# Designing an antibody Fv against BamE

The target was the outer membrane protein assembly factor BamE from *Desulfosediminicola*, possibly a single domain of it.

Target sequence: MKIYPLIGFDDIQFGYTRTQVQDILGDPSFSEIIEFPDGGSTDSWIYEDSGIELNFDSEEKFRLTRITFSSENAQFEGVCVIGKSEKELLQKFPQLFLDESADEFGKSYEYPEKEASFWFVDGKVANFTLFVPFDDSGKNIIWPK

Starting Fv, with heavy chain (HC) and light chain (LC) each numbered sequentially: VH: QVQLVQSGAELKKPGSSVKVSCKASGYTITSNIMNWVKQAPGQGLEWIGRIFASRGYIHYNQDFKDKATLTVDKSTNTAYMELSSLRSEDTAVYYCARNNENGAFDWGQGTLVTVSS VL: DIQMTQSPSTLSASVGDRVTITCKASENIIISLSWYQQKPGKAPKLLIYGADNLETGVPSRFSGSGSGTDFTLTISSLQPDDFATYYCGQNEKIPLTFGQGTKVEVK

Predicted starting complex, target first:
Amino acid sequence: MKIYPLIGFDDIQFGYTRTQVQDILGDPSFSEIIEFPDGGSTDSWIYEDSGIELNFDSEEKFRLTRITFSSENAQFEGVCVIGKSEKELLQKFPQLFLDESADEFGKSYEYPEKEASFWFVDGKVANFTLFVPFDDSGKNIIWPK
Amino acid sequence: QVQLVQSGAELKKPGSSVKVSCKASGYTITSNIMNWVKQAPGQGLEWIGRIFASRGYIHYNQDFKDKATLTVDKSTNTAYMELSSLRSEDTAVYYCARNNENGAFDWGQGTLVTVSS
Amino acid sequence: DIQMTQSPSTLSASVGDRVTITCKASENIIISLSWYQQKPGKAPKLLIYGADNLETGVPSRFSGSGSGTDFTLTISSLQPDDFATYYCGQNEKIPLTFGQGTKVEVK
């Protein structure tokens, strides 16, 4: 599996519709539409065997906007990061910084230049998420070509 | 080679404002975090804030939230810091500093701002 | 805010001396610590990042160590070019904060 920050993974790219993803990956193990308090929703698709979660946001016409990896074999920038401690992760990526909204149960580190975040559970990286990038104005999504 | 070249020294009256520029070369300024740091005469370093313009991503030190405004101009590859309502305690050298690829700072040469009545 | 405390504030040394400067964080910053050198009238210059990584082009007589809250900068054999002020800085948590500085001056 090849993971491309800002773009996607393997044959999957940000901006794909649910039908396009289904044609490539087949049906998810589980899916759920989750509504946000401030309006809008996301359709969350989970592929348990590959450790992948896909999010299709209603505000983007249910196109793919977030990809989360939890498999121990998933490589971020060539590094297997799942299961690493904070020290181990920061040794590989010293540019990461703590998300200010983190607490004891939900700590995350951010890599803004790559549109990625790293979520910790019990002091170990449990998953990392790629986000679709925005343009210089911060208002428009840059979809992969 | 990355370089940050700041605007020249400024002499200002209390109550006025100043806009310090930081021109980047060797990289695209909107694709990297730019920090600003204050060093008062004979004193240490105090972080003002940072900006990542491609996301509208701005964090301020709470002590500077109502003092400093950070912006970037992509067309000239230049970062700006504006200081408002200047007082004598704002007299300092102000540095721009980008995050390098290892999360530490590469610094501009500094800009002296002097506020005197 | 994370307070960064350097020791000593001033250090008198001779060329050839082994110089040790310490930096203590008020909270765990893991390894998110850098060391900077500053000469009068000049901008700070990066020496060490991530607690113990030597920046490209910095002489190997400089080294860093530590994790958590206690960090050390060592100059193995002080050279004339090394008389300067040294700062540690943490980038684990905003606001980013610096130590008050350590001035290394000729004995």

All structures here were predicted, and each mutation's effect was computed by comparing modelled interfaces, not measured.

## The HC loops and the LC contact patch

The first variant carried HC T30N, in CDR-H1, where Thr30 packed against the target's Asp136. With this mutation, the binder was predicted to hold the target about as firmly as the parent did. Asn30 formed a hydrogen bond to Asp136, and LC Lys93 gained contact with target Leu98. An amide suits a neighbouring carboxylate, but this bond may have been worth no more than the packing it replaced. The starting design remained the parent.

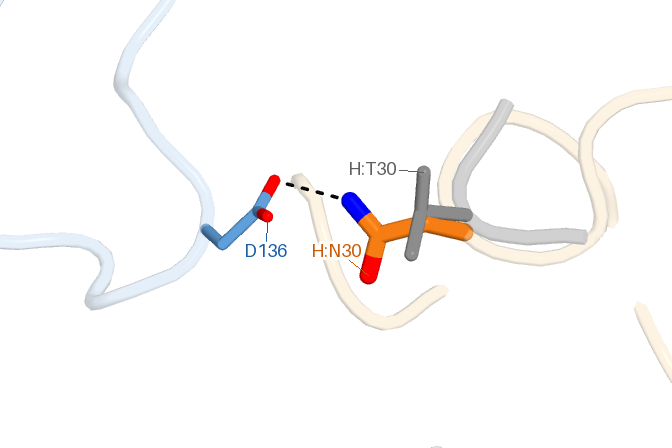
HC T30N beside target Asp136, with the old side chain in gray, the new one in orange and target residues in blue. Only one of the repeated predictions is pictured each time, with dashes for its possible hydrogen bonds; the text counts only contacts that most of the models share.

The next variant combined HC Y57A, HC G103N and LC I31N. In CDR-H2, Tyr57 lay against target Phe97 and Pro112; in CDR-H3, Gly103 grazed Pro94 and Gln95; and in CDR-L1, Ile31 packed on Lys87, Leu90 and Gln91. With these mutations, the modelled association deteriorated sharply, and they were discarded. The Fv could not be placed reliably on the target. Losing an aromatic ring, making a hydrophobic contact polar or adding a side chain at the glycine could each have been responsible.

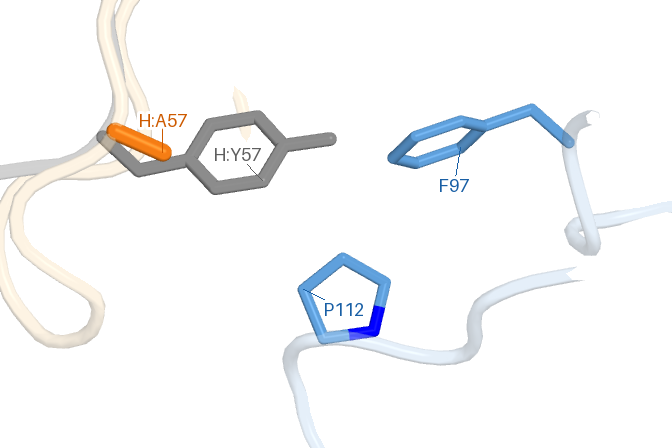
HC Y57A overlaid on the parent's pose, with target Phe97 and Pro112.

HC G103Q was then joined by LC I30V and LC E92F. While HC Gly103 only skirted the target, LC Ile30 rested on its helical residues Glu86, Lys87 and Leu90. LC Glu92, in CDR-L3, packed against and hydrogen-bonded to target Tyr109, but lay near the like charge of Glu86. Given these mutations, the model expected greatly diminished binding, and the parent was kept. With no dependable pose, the cause was uncertain, although this variant too had replaced HC Gly103.

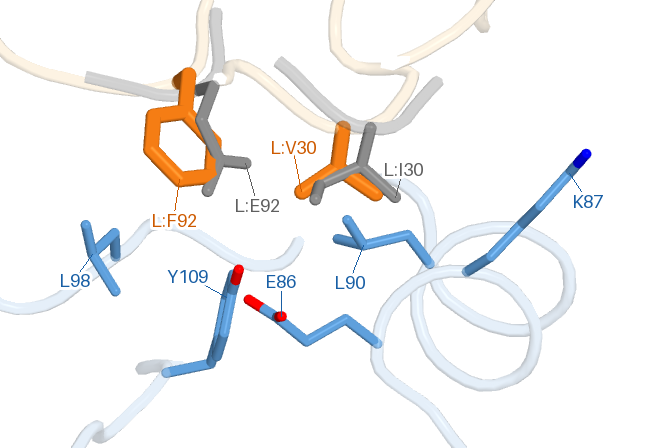
LC I30V and E92F among target Glu86, Lys87, Leu90, Leu98 and Tyr109.

LC E92Y, made alone, replaced the same glutamate between target Tyr109 and Glu86. The binder was predicted to hold the target just about as firmly, so the parent stood. Tyr92 hydrogen-bonded to Tyr109, packed on it and on Leu98, and made a backbone-to-backbone hydrogen bond with Leu98. HC Ile33 also reached target Pro112 and Glu113, and LC Asn91 bonded to the backbone of Pro94. However, HC Thr30 lost its packing on Asp136, and LC Ile94 lost its backbone hydrogen bond to Glu100. These losses may have offset the new contacts and the relief of charge repulsion.

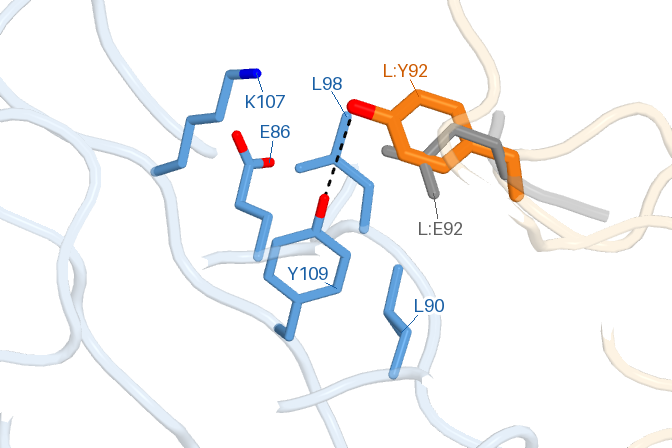
LC E92Y with target Glu86, Leu90, Leu98, Lys107 and Tyr109.

Another variant brought together HC F52E, HC R55N and LC I30Q. In CDR-H2, Phe52 packed on target Pro112 and Glu113, and Arg55 formed a salt bridge with Glu115, while LC Ile30 lay on the helix around Lys87. The predicted association deteriorated severely, and the mutations were dropped. No convincing complex emerged. Plausible causes included placing an acid beside Glu113, removing the charge partner of Glu115 and putting an amide against Leu90, but they could not be separated.

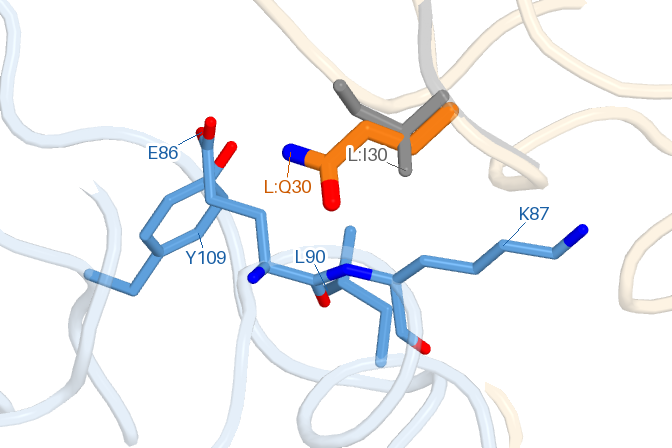
LC I30Q overlaid on the parent's pose, with target Glu86, Lys87, Leu90 and Tyr109.

LC E92Y, at the Tyr109 contact, next appeared with HC Y57H and LC Y49M. HC Tyr57 covered target Phe97 and Pro112, and the framework residue LC Tyr49 packed on Pro94. Given this set, the model expected much weaker binding, and the parent was unchanged. The pose was again unreliable. Since E92Y had been tolerated alone, suspicion fell on the loss of one or both original tyrosines, whose broad rings suit packing against proline and phenylalanine.

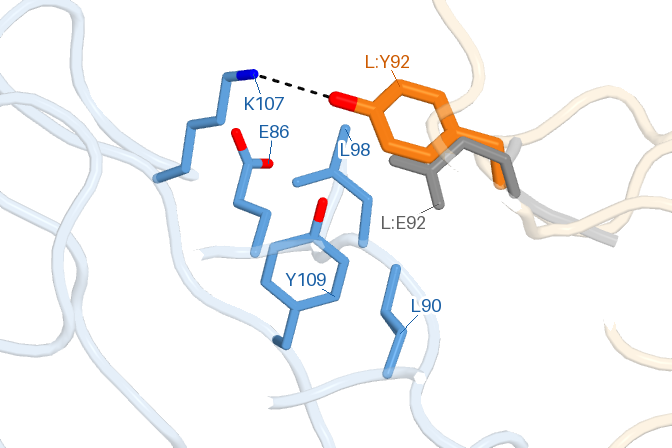
LC E92Y surrounded by target Glu86, Leu90, Leu98, Lys107 and Tyr109.

## CDR-H3 and the surface around target Leu90 and Pro94

HC G103L changed only the glycine at the edge of target Pro94 and Gln95. With it, the binder was predicted to hold the target far less firmly, and it was rejected. No credible pose remained. Because variants with asparagine and glutamine here had fared similarly, the position probably either lacked room for a large side chain or needed a backbone conformation that glycine adopts easily. A residue with little contact can still be important to a loop's shape.

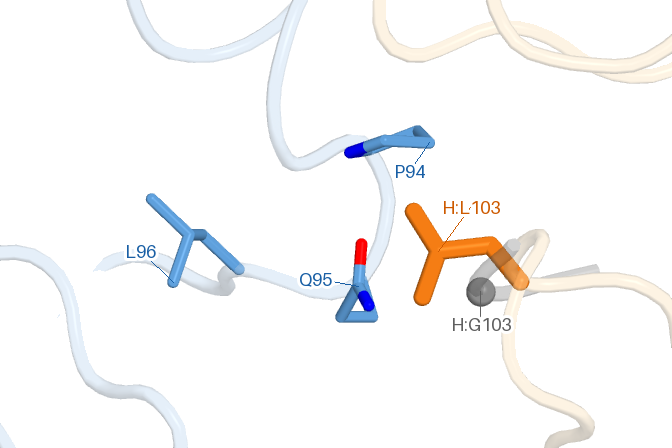
HC G103L near target Pro94, Gln95 and Leu96.

HC R50K, HC S54A and LC I31Y were introduced together. In CDR-H2, Arg50 packed on target Phe97, and Ser54 brushed the loop from Phe134 to Gly138; LC Ile31 sat on Lys87, Leu90 and Gln91. The modelled association deteriorated greatly, and none was retained. The Fv's placement was too uncertain to interpret. Lysine lacks the flat guanidinium group with which arginine can lie against a ring, and tyrosine might have crowded the helix, but neither idea was tested alone.

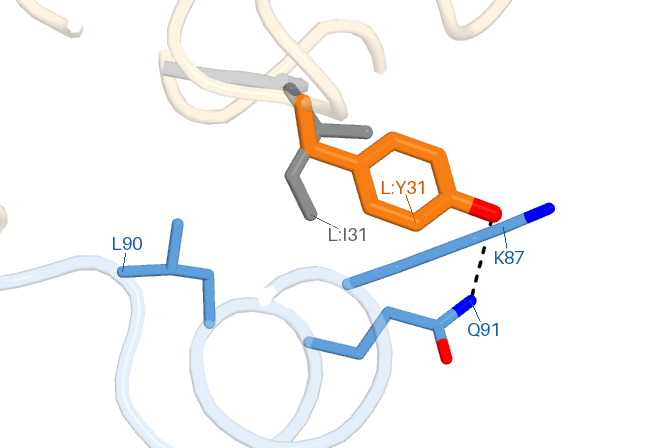
LC I31Y with target Lys87, Leu90 and Gln91.

LC S32Q lengthened a CDR-L1 serine that scarcely reached target Leu90. Given this mutation, the model expected improved binding, and the variant became the parent. Gln32 packed on Leu90 and hydrogen-bonded to the backbone of Pro94. Glutamine probably suited the site because its methylene groups could rest on the leucine while its amide donated a hydrogen bond to a backbone carbonyl.

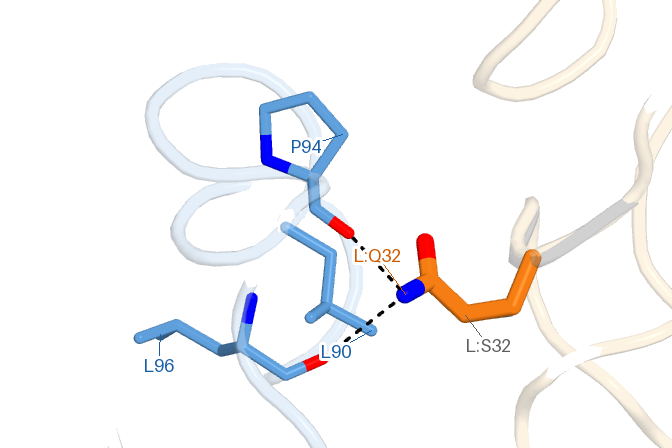
LC S32Q with target Leu90, Pro94 and Leu96.

On that parent, HC N102F replaced a CDR-H3 asparagine that made only glancing contact with target Pro94 and Gln95. The binder was predicted to hold the target less firmly, so Asn102 was kept. Phe102 did pack on Pro94, and the contacts therefore did not explain the decline. The ring may have disturbed a loop that had already proved sensitive at Gly103.

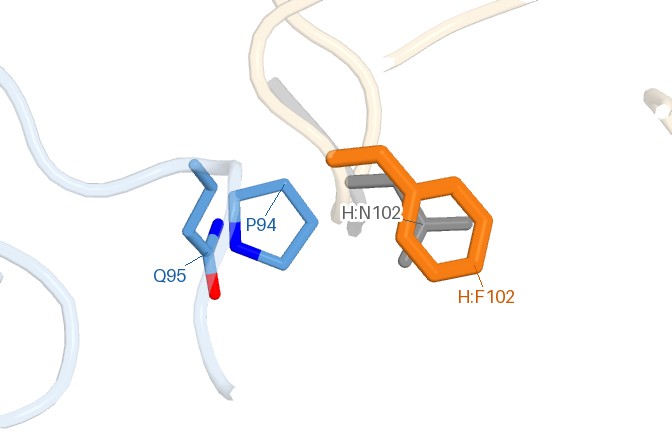
HC N102F beside target Pro94 and Gln95.

## CDR-H1 and the LC loops

HC T30N was made again, now alongside LC Gln32, with Thr30 still packed on target Asp136. The predicted association seemed to hold steady, and the parent was retained. As before, Asn30 traded packing for a hydrogen bond to Asp136, suggesting that the type of contact mattered little here.

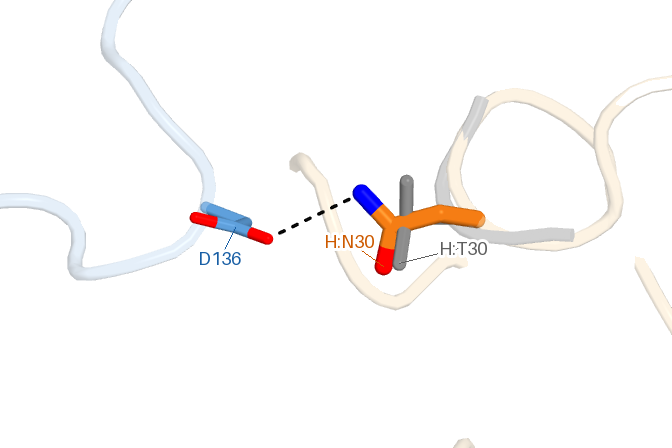
HC T30N next to target Asp136.

HC I33F altered a CDR-H1 isoleucine that, in this parent, packed on target Phe97. Given this mutation, the model expected better binding, and it was carried forward with LC S32Q. Phe33 kept the same partner, while HC Thr30 lost its packing on Asp136. No new partner accounted for the gain, but an aromatic ring may have fitted Phe97 more fully than the branched side chain had.

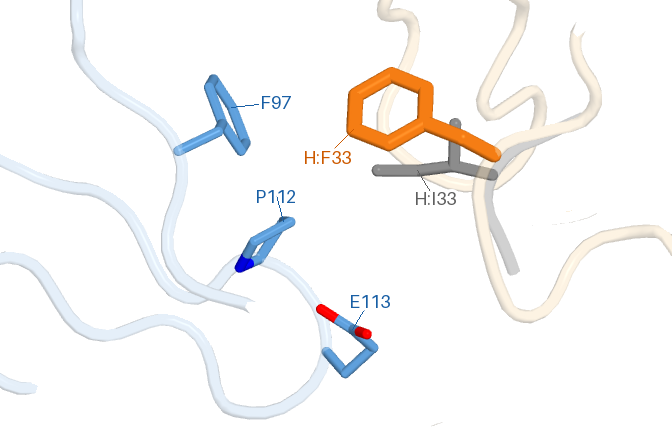
HC I33F with target Phe97, Pro112 and Glu113.

LC Q32E converted to an acid the glutamine that packed on target Leu90 and bonded to the backbone of Pro94. The binder was predicted to hold the target much less firmly, and Gln32 stayed. The model found no trustworthy pose. Glutamate is nearly the same shape as glutamine, but its carboxylate cannot donate a hydrogen bond. Since serine had been tolerated without that bond, the greater problem was probably a negative charge pressed against a leucine and a carbonyl oxygen.

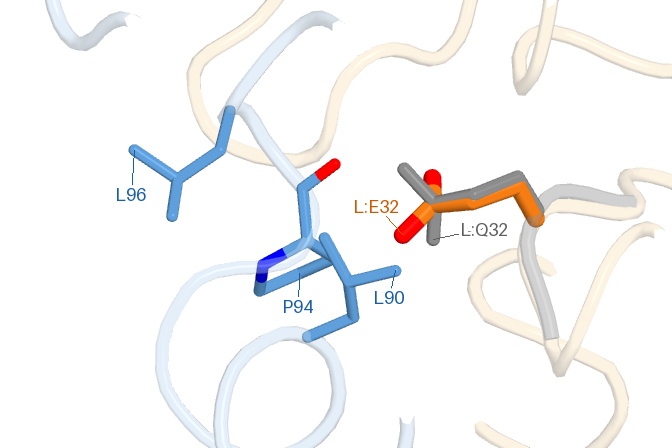
LC Q32E overlaid on the parent's pose, with target Leu90, Pro94 and Leu96.

HC A53Q, LC E92H and LC K93R formed another variant. HC Ala53, in CDR-H2, lay just within reach of target Asp136. In CDR-L3, Glu92 still contacted Tyr109 near Glu86, and Lys93 packed on Glu100. With these mutations, the modelled association improved, and all three entered the parent.

Arg93 packed on target Leu98 and Glu100 and formed salt bridges with Glu100 and Asp103. His92 gave up the hydrogen bond to Tyr109 and touched the target only lightly, but removed the negative charge near Glu86. HC Gln53 remained marginal. Elsewhere, HC Tyr57 gained a hydrogen bond to target Glu110, HC Asn102 packed on Pro94, and LC Gln32 shifted its hydrogen bond from the backbone of Pro94 to that of Leu96. Better charge matching with this acidic patch was a likely explanation, although no single mutation could be credited.

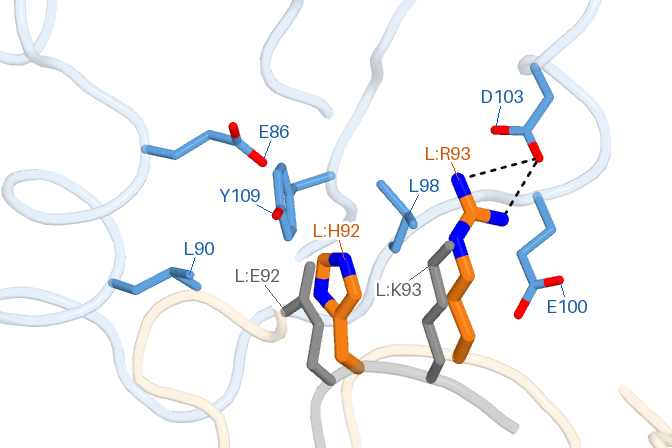
LC E92H and K93R with target Glu86, Leu90, Leu98, Glu100, Asp103 and Tyr109.

HC T30L replaced the CDR-H1 threonine, which in this parent hydrogen-bonded to target Asp136. Given this mutation, the model expected essentially unaltered binding, and it was not adopted. Leu30 packed on Asp136 instead. The similar results for threonine, asparagine and leucine suggested that this contact contributed little.

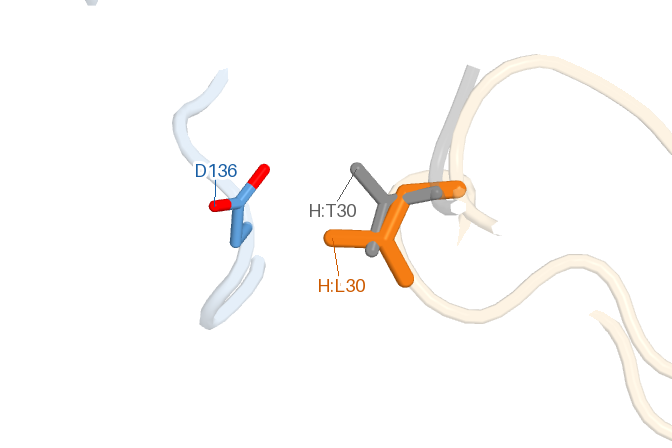
HC T30L against target Asp136.

## The interface as a whole

The best design carried HC I33F and A53Q together with LC S32Q, E92H and K93R. Its interface was modelled with confidence, and it was predicted to bind far better than the starting Fv.

Its sequence was: VH: QVQLVQSGAELKKPGSSVKVSCKASGYTITSNFMNWVKQAPGQGLEWIGRIFQSRGYIHYNQDFKDKATLTVDKSTNTAYMELSSLRSEDTAVYYCARNNENGAFDWGQGTLVTVSS VL: DIQMTQSPSTLSASVGDRVTITCKASENIIIQLSWYQQKPGKAPKLLIYGADNLETGVPSRFSGSGSGTDFTLTISSLQPDDFATYYCGQNHRIPLTFGQGTKVEVK

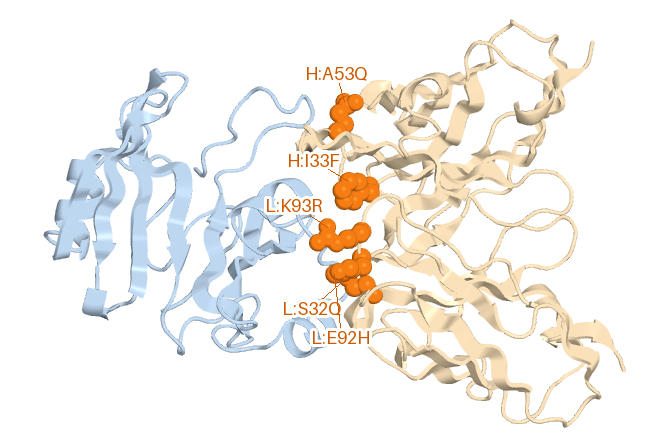
The final complex, with the target in pale blue, the binder in pale orange and side chains that differ from the start as orange spheres.

The predictions favored aromatic side chains around target Phe97, Pro112 and Pro94, supplied by HC Phe33, Phe52 and Tyr57 and by LC Tyr49. Against the helix bearing Leu90, they favored the isoleucines at LC 30 and 31, followed by a neutral glutamine able to bond to the target backbone. Target acids were met by basic residues: LC Arg93 at Glu100 and Asp103, HC Arg55 at Glu115, and HC Lys74 at Asp136. Of these preferences, only HC Phe33 and LC Gln32 were supported by single mutations; the rest were inferred from contacts and combined changes.

HC 30 accepted polar or hydrophobic side chains, and LC 92 tolerated several replacements. The clearest things to avoid, according to the predictions, were a negative charge at LC 32, a bulky ring at HC 102 and a large side chain in place of HC Gly103.